Designing a nanobody against Rickettsia ecotin

The site on Rickettsia ecotin is made mostly of strands, where oily and aromatic side chains lie among polar and charged ones. A binder must cover nonpolar surface while making up for the water it strips from polar groups.

Target sequence: MQNLLSLFIIFFCLNTYSNPMPLGLELNKTTNIDLTKKYKIINKEPNYWQGYNYYIEPNEKTISKALVICNDFNVIEAVILKINIV

Starting nanobody (VHH): QVQLVETGGGLVQAGGSLRLSCAASGSVSSILAYGWFRQAPGKEREFVATINTAIGRPYYADSVKGRFTISRDNGKNMVYLQMHSLKPEDTAIYYCAAVDFGASYRAESFDYWGQGTQVTVSS

A model of the two together, with the target as the first chain:
């Protein structure tokens, strides 16, 4: 019997002095071009913000899923991570 | 495991209004997005509206923009679709859907589905 616990960590742009960089991806600066150089894209789908959602392979043992949301200028606005706690 | 139950469907005249409700139960804290889809007889299921629990921004199909509003009540695990200016072409079975990891408008990206509620708009 396996019990898996998961946690979502959500990164989006806040009014701060520096942008968050989850997985080395700087919000509001890193583009889809740089994203595809750093990570394998598992799936890509358009979003209703006229940009794209990128499902990436996170290359971190504690992170089971990673979603990168790009705007219509192909700039990362949000990163959502599913974390395996156990 | 998430269960979704739609209510609020019915018969309404063109130009009228209707509010659909979706009660979510089970592992609802893990849900990243809710959506409404509809299926008219002989047609494929089509996207209507979605709302992301993390970002909180609603999004709509062009055919319903300005007439329909999706919203959430976090305290009650309820999702709503407020429909105004209804047209006969809005006649369909309306489905509530949810996904634990995704932010899409494509039906195939949603993991959980309700049984649907019929909306019929007469001319």
């Amino acid at each position: 019997m396996q019990n898996l616990l998961s946690l979502f960590i959500i990164f989006f742009c806040l009014n701060t002095y520096s942008n968050p960089m989850p997985l080395g991806l700087e919000l509001n600066k890193t583009t889809n071009i740089d994203l595809t150089k750093k990570y394998k894209i598992i799936n890509k789908e358009p979003n209703y913000w006229q940009g794209y959602n990128y499902y990436i392979e996170p290359n971190e043992k504690t992170i089971s899923k990673a979603l990168v949301i790009c705007n219509d200028f192909n700039v990362i606005e949000a990163v959502i991570l599913k974390i395996n706690i156990v | 495991q998430v269960q979704l139950v739609e209510t609020g469907g019915g018969l309404v005249q063109a130009g009228g209004s209707l509010r659909l409700s979706c009660a979510a139960s089970g592992s609802v804290s893990s849900i990243l997005a809710y959506g409404w889809f509809r299926q008219a007889p002989g047609k494929e299921r089509e996207f209507v509206a979605t709302i992301n629990t993390a970002i909180g921004r609603p999004y709509y199909a062009d055919s319903v923009k300005g007439r329909f509003t999706i919203s959430r009540d976090n305290g009650k695990n309820m999702v709503y679709l407020q429909m105004h200016s209804l047209k006969p072409e809005d006649t369909a079975i309306y489905y509530c859907a949810a996904v634990d990891f995704g932010a899409s408008y494509r039906a195939e990206s949603f993991d959980y589905w309700g049984q649907g509620t019929q909306v019929t708009v007469s001319s």

Numbering runs sequentially along each chain rather than by an antibody scheme. All structures are computer models, and the binding effects are predicted from them, not measured. Each round alters the best design so far, called the incumbent.

Round 1. The starting binder has no reliable pose, so the partners of its CDR2 residues I55 and Y59 are unknown. Does I55F + Y59W reduce affinity for the target? Result: No, predicted affinity seems steady. The variant cannot be placed reliably either, and the starting design remains the incumbent.

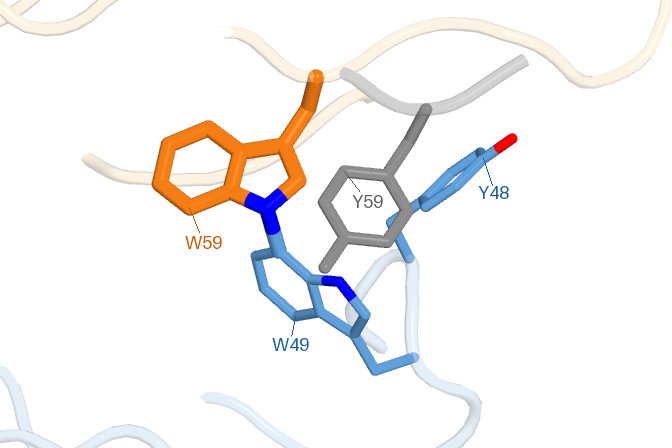
Binder substitution Y59W with target Y48 and W49; close-ups show the old side chain in gray, the new one in orange and target residues in blue. In every panel, a dashed line is a polar contact in that particular model; some don't hold up in repeat predictions, and the text doesn't count them.

Round 2. Binder L32 in CDR1, like I55, has no assignable contacts. What would you expect from L32P + I55V? Result: Expect roughly unchanged binding. The pose stays uncertain, so this says little about either position, and neither substitution is kept.

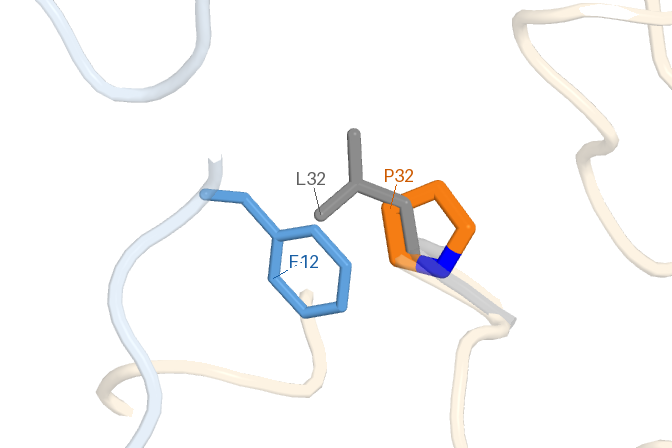
Binder L32P with target F12, the two designs superposed.

Round 3. The partners of binder A54 in CDR2 and F101 in CDR3 are also unknown. Does A54K + F101S leave binding unchanged? Result: No, predicted binding goes down, and the pair is dropped. Losing an aromatic ring or adding a charge could be costly, but no dependable structure settles the matter.

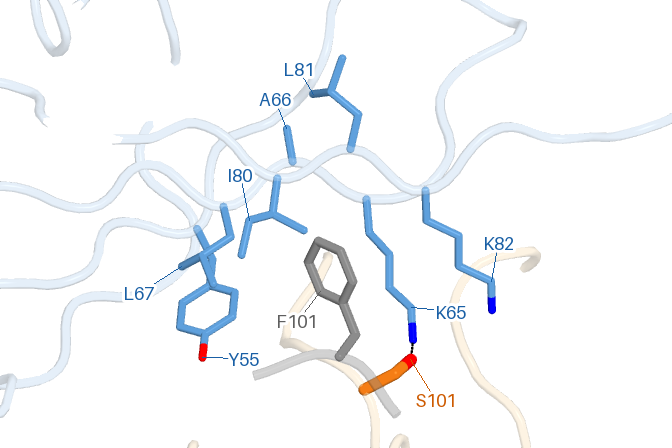
Binder F101S with target Y55, L67, I80 and their neighbours.

Round 4. A103E + R106T makes the binder's CDR3 more negative at two positions without known contacts. Is the variant a stronger binder than the incumbent, or a weaker one? Result: A weaker one, by prediction. With no trustworthy pose the cause is unclear, and the starting design stays.

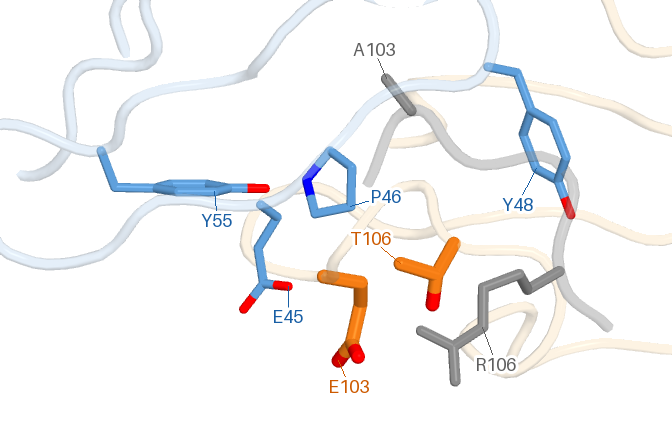
Binder A103E + R106T with target E45, P46, Y48 and Y55, the two designs superposed.

Round 5. Binder I31 in CDR1 and A103 in CDR3 have no established partners. Does I31P + A103D reduce affinity? Result: No, predicted affinity seems to increase, and both substitutions enter the incumbent. A credible pose appears, in which the backbone of D103 hydrogen-bonds to target strand residues N53 and Y55, while P31 makes no lasting contact. Either substitution might favor a loop shape that fits the site, but their effects cannot be separated.

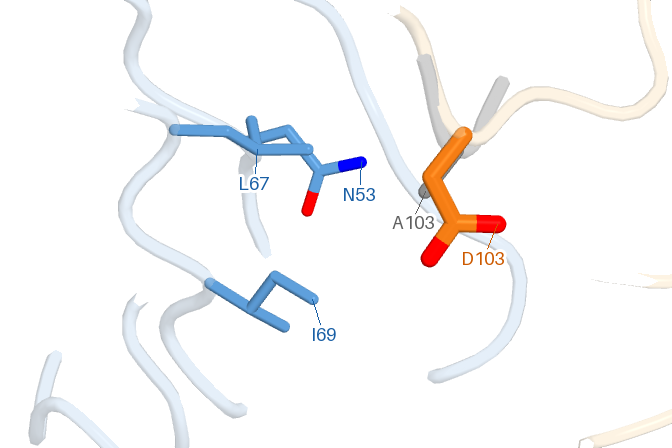
Binder A103D with target N53, L67 and I69.

Round 6. Binder A54 rests against target F8 and I10, and D103 bonds through its backbone to target N53 and Y55. What would you expect from A54G + D103E? Result: Expect about the same binding, so the incumbent stands. G54 only grazes I10, while E103 keeps both bonds, plausibly because main-chain bonding can accommodate a longer side chain.

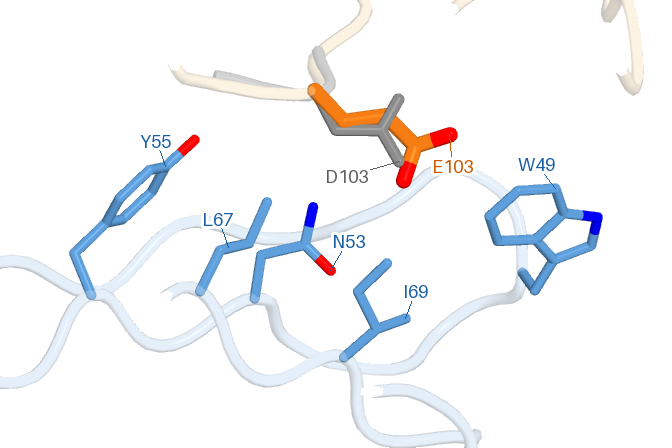
Binder D103E with target W49, N53, Y55, L67 and I69.

Round 7. Binder I55 lies against target I10, and S104 in CDR3 brushes target E45. Does I55F + S104R leave binding unchanged? Result: No, computed binding goes down, and the pair is discarded. The pose becomes uncertain. Although arginine could in principle pair with E45, either larger side chain may crowd the interface.

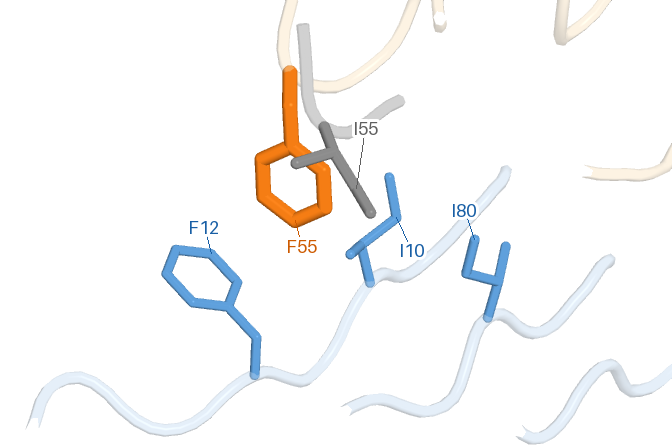
Binder I55F with target I10, F12 and I80.

Round 8. Binder F101 nestles among target F8, Y55, K65, A66, L67, I80 and K82, while its neighbour G102 skims target Y55 and L67. Is F101E + G102L stronger or weaker than the incumbent? Result: Far weaker in the prediction, with no reliable pose, and it is not kept. Putting a carboxylate into the ring's largely nonpolar surroundings is the likely cost, though L102 may contribute.

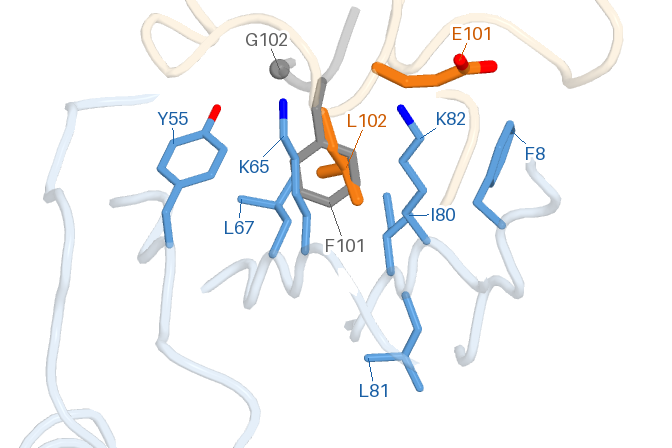
Binder F101E + G102L with target residues including F8, Y55, L67 and I80.

Round 9. Binder L32 contacts target F8 and I80, and binder I55 contacts target I10. Does L32P + I55N reduce affinity? Result: Yes, predicted affinity seems to decrease, and the incumbent stays. The variant has no settled placement. Proline may distort CDR1, and polar asparagine may be a poor partner for these oily strand residues.

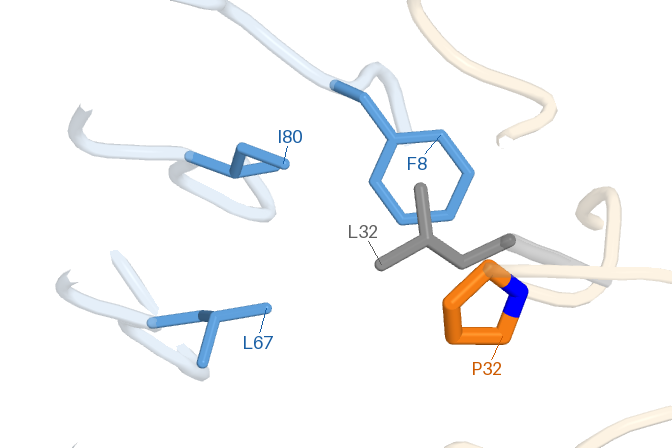
Binder L32P with target F8, L67 and I80, the two designs superposed.

Round 10. Binder Y59 leans on the target's loop aromatics Y48 and W49. What would you expect from Y59L? Result: Expect essentially unchanged binding; the substitution is not carried forward. L59 keeps the contact with Y48 but loses W49, suggesting that a nonpolar side chain can serve here without a ring.

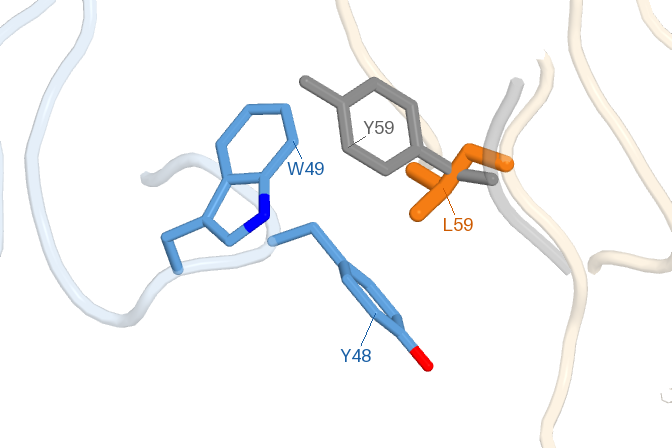
Binder Y59L with target Y48 and W49.

Round 11. Binder I55 sits against target I10. Does I55V leave binding unchanged? Result: Yes, predicted binding is about the same, and I55 stays. Valine still reaches I10, so the extra carbon appears dispensable. Elsewhere, binder framework K65 gains a hydrogen bond to target Y48, without evident net benefit.

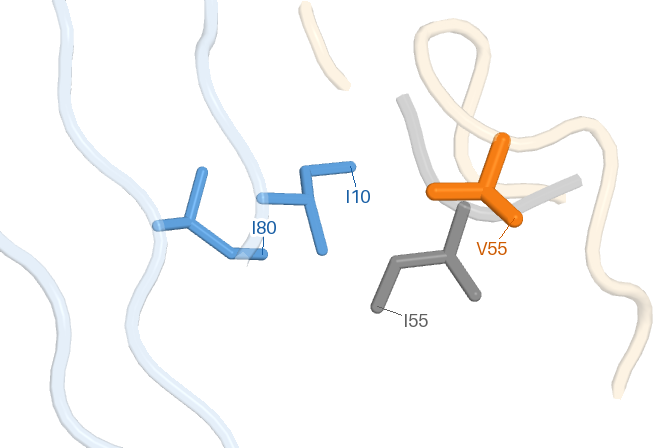
Binder I55V with target I10 and I80.

Round 12. Binder P31 has no consistent target partner, while the backbone of D103 bonds to target N53 and Y55. Is P31I + D103E a stronger binder or a weaker one? Result: A weaker one, as modelled; the pose is no longer dependable and the pair is dropped. Because D103E is tolerated alongside A54G in round 6, suspicion falls on the return to I31, though contacts do not explain it.

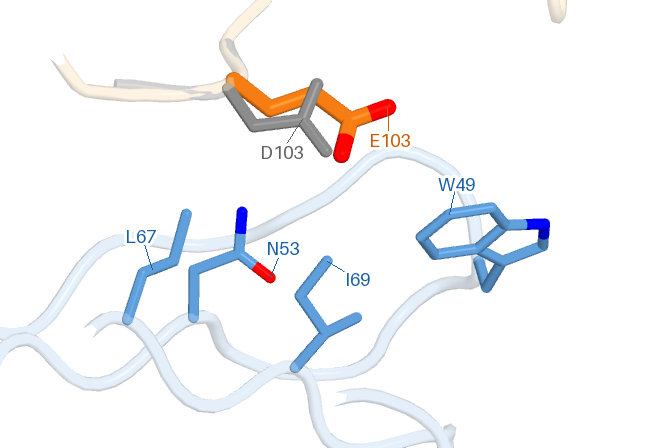
Binder D103E with target W49, N53, L67 and I69.

Round 13. Binder L32 touches target F8 and I80, and binder A54 touches target F8 and I10. Does L32W + A54M reduce affinity? Result: Yes, predicted affinity seems to fall sharply, and the incumbent holds. No convincing pose remains. Both replacements are hydrophobic but bigger, which suggests limited room against this part of the target.

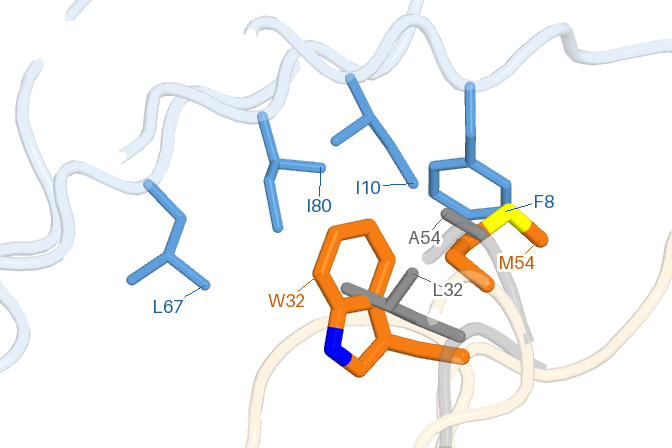
Binder L32W + A54M with target F8, I10, L67 and I80.

Round 14. Binder P31 makes no stable contact, and R106 in CDR3 rests on target P46. What would you expect from P31F + R106I? Result: Expect little change in binding; neither is kept. F31 grazes target F8 and I106 still meets P46, while binder S104 now lies against target E45 and hydrogen-bonds to the P46 backbone. Neither proline at 31 nor a charge at 106 seems essential, although gains and losses could cancel.

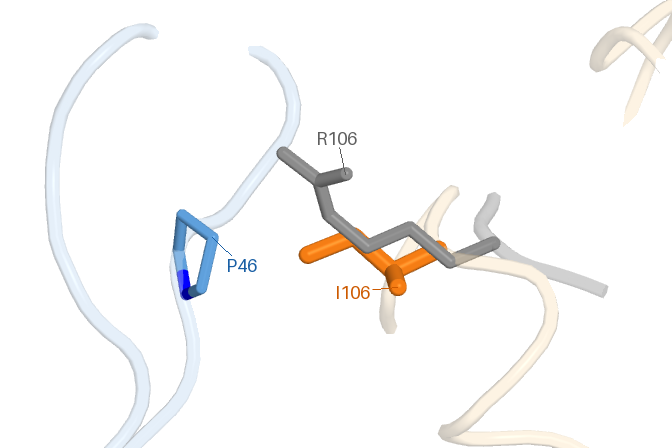
Binder R106I with target P46.

Round 15. Binder L32 and A54 together cover target F8, I10 and I80. Does L32E + A54G leave binding unchanged? Result: No, predicted binding goes down, the pose becomes unclear and the variant is set aside. A54G is tolerated with D103E in round 6, so the likelier cause is a charge at 32 facing nonpolar surface.

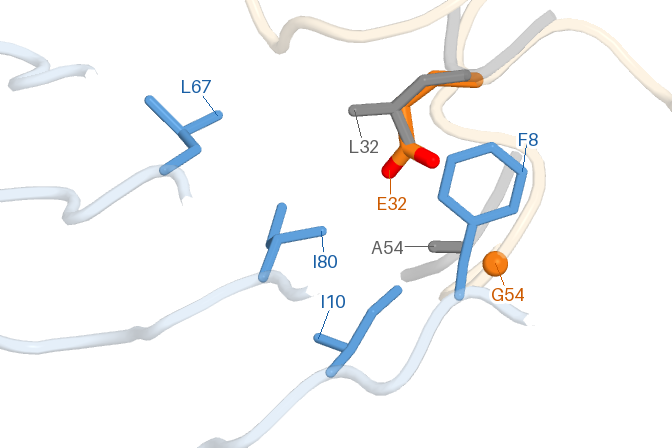
Binder L32E + A54G with target F8, I10, L67 and I80.

Round 16. Binder G102 makes only glancing contact with target Y55 and L67. Is G102R stronger or weaker than the incumbent? Result: Far stronger, by prediction, and it becomes the incumbent. R102 forms a salt bridge with target E45 and lies against target Y55. This lone substitution earns the credit, probably because arginine is long enough to cover the ring and bring a positive charge to the carboxylate.

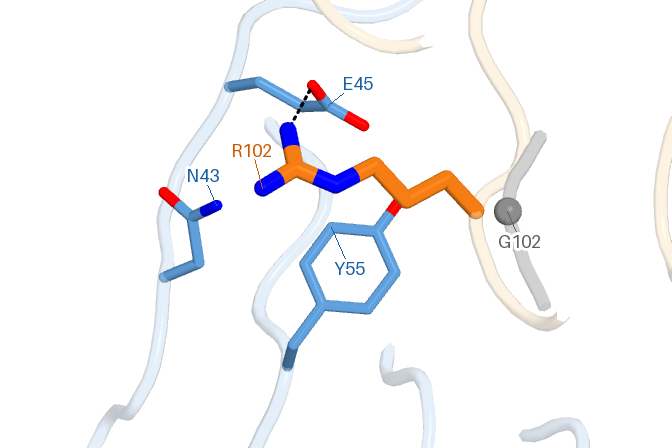
Binder G102R with target N43, E45 and Y55.

Round 17. Binder A33 in CDR1 has no regular target contact, and Y59 lies against target Y48 and W49. Does A33S + Y59M reduce affinity? Result: No, predicted affinity seems to increase, and both are kept. S33 still has no regular partner, while M59 touches both aromatics. Elsewhere, binder A54 gains contact with target I80, D103 adds a hydrogen bond to target N53, and R106 bonds to the target P46 backbone, while binder S109 loses its bond to target E45. Flexible methionine may let the interface settle differently, but serine could also act indirectly.

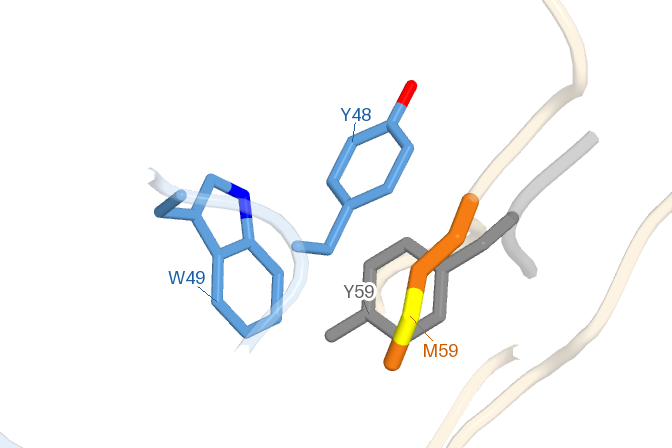
Binder Y59M with target Y48 and W49.

The best design carries I31P + A33S + Y59M + G102R + A103D. It is predicted to bind far better than the start, with moderate confidence in the modelled interface.

Final sequence: QVQLVETGGGLVQAGGSLRLSCAASGSVSSPLSYGWFRQAPGKEREFVATINTAIGRPMYADSVKGRFTISRDNGKNMVYLQMHSLKPEDTAIYYCAAVDFRDSYRAESFDYWGQGTQVTVSS

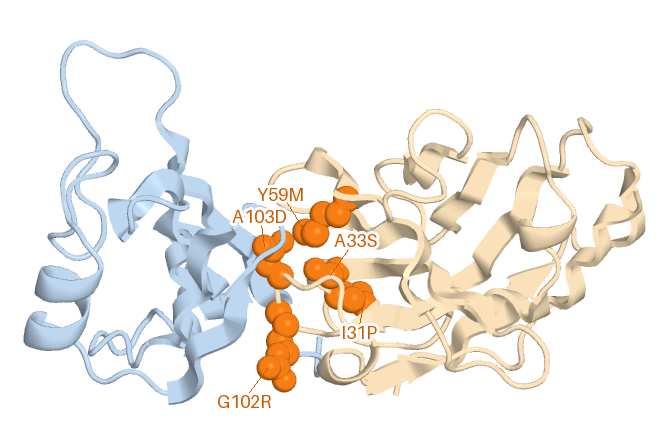
The whole final complex, with the target in pale blue, the binder in pale orange and side chains that differ from the start as orange spheres.

The predictions favor a binder whose CDR3 carries the interface. That means an aromatic F101 among target F8, Y55, L67 and I80, a long, positive R102 reaching target E45, and a backbone at 103 that bonds to target N53 and Y55. Binder Y105 adds contact with target N47 and Y48. Binder R106 also pairs with E45 in the final model, though the need for its charge is unproven.

Around this core, they favor modestly sized nonpolar side chains at binder 32, 54 and 55, facing target F8, I10 and I80. Target Y48 and W49 take a hydrophobic partner at binder 59, with methionine alongside S33 faring best. The predictions argue against giving up F101, restoring I31, putting charge or proline at 32, or enlarging 32 and 54 together or 55 and 104 together, although each of these cautions rests on paired substitutions.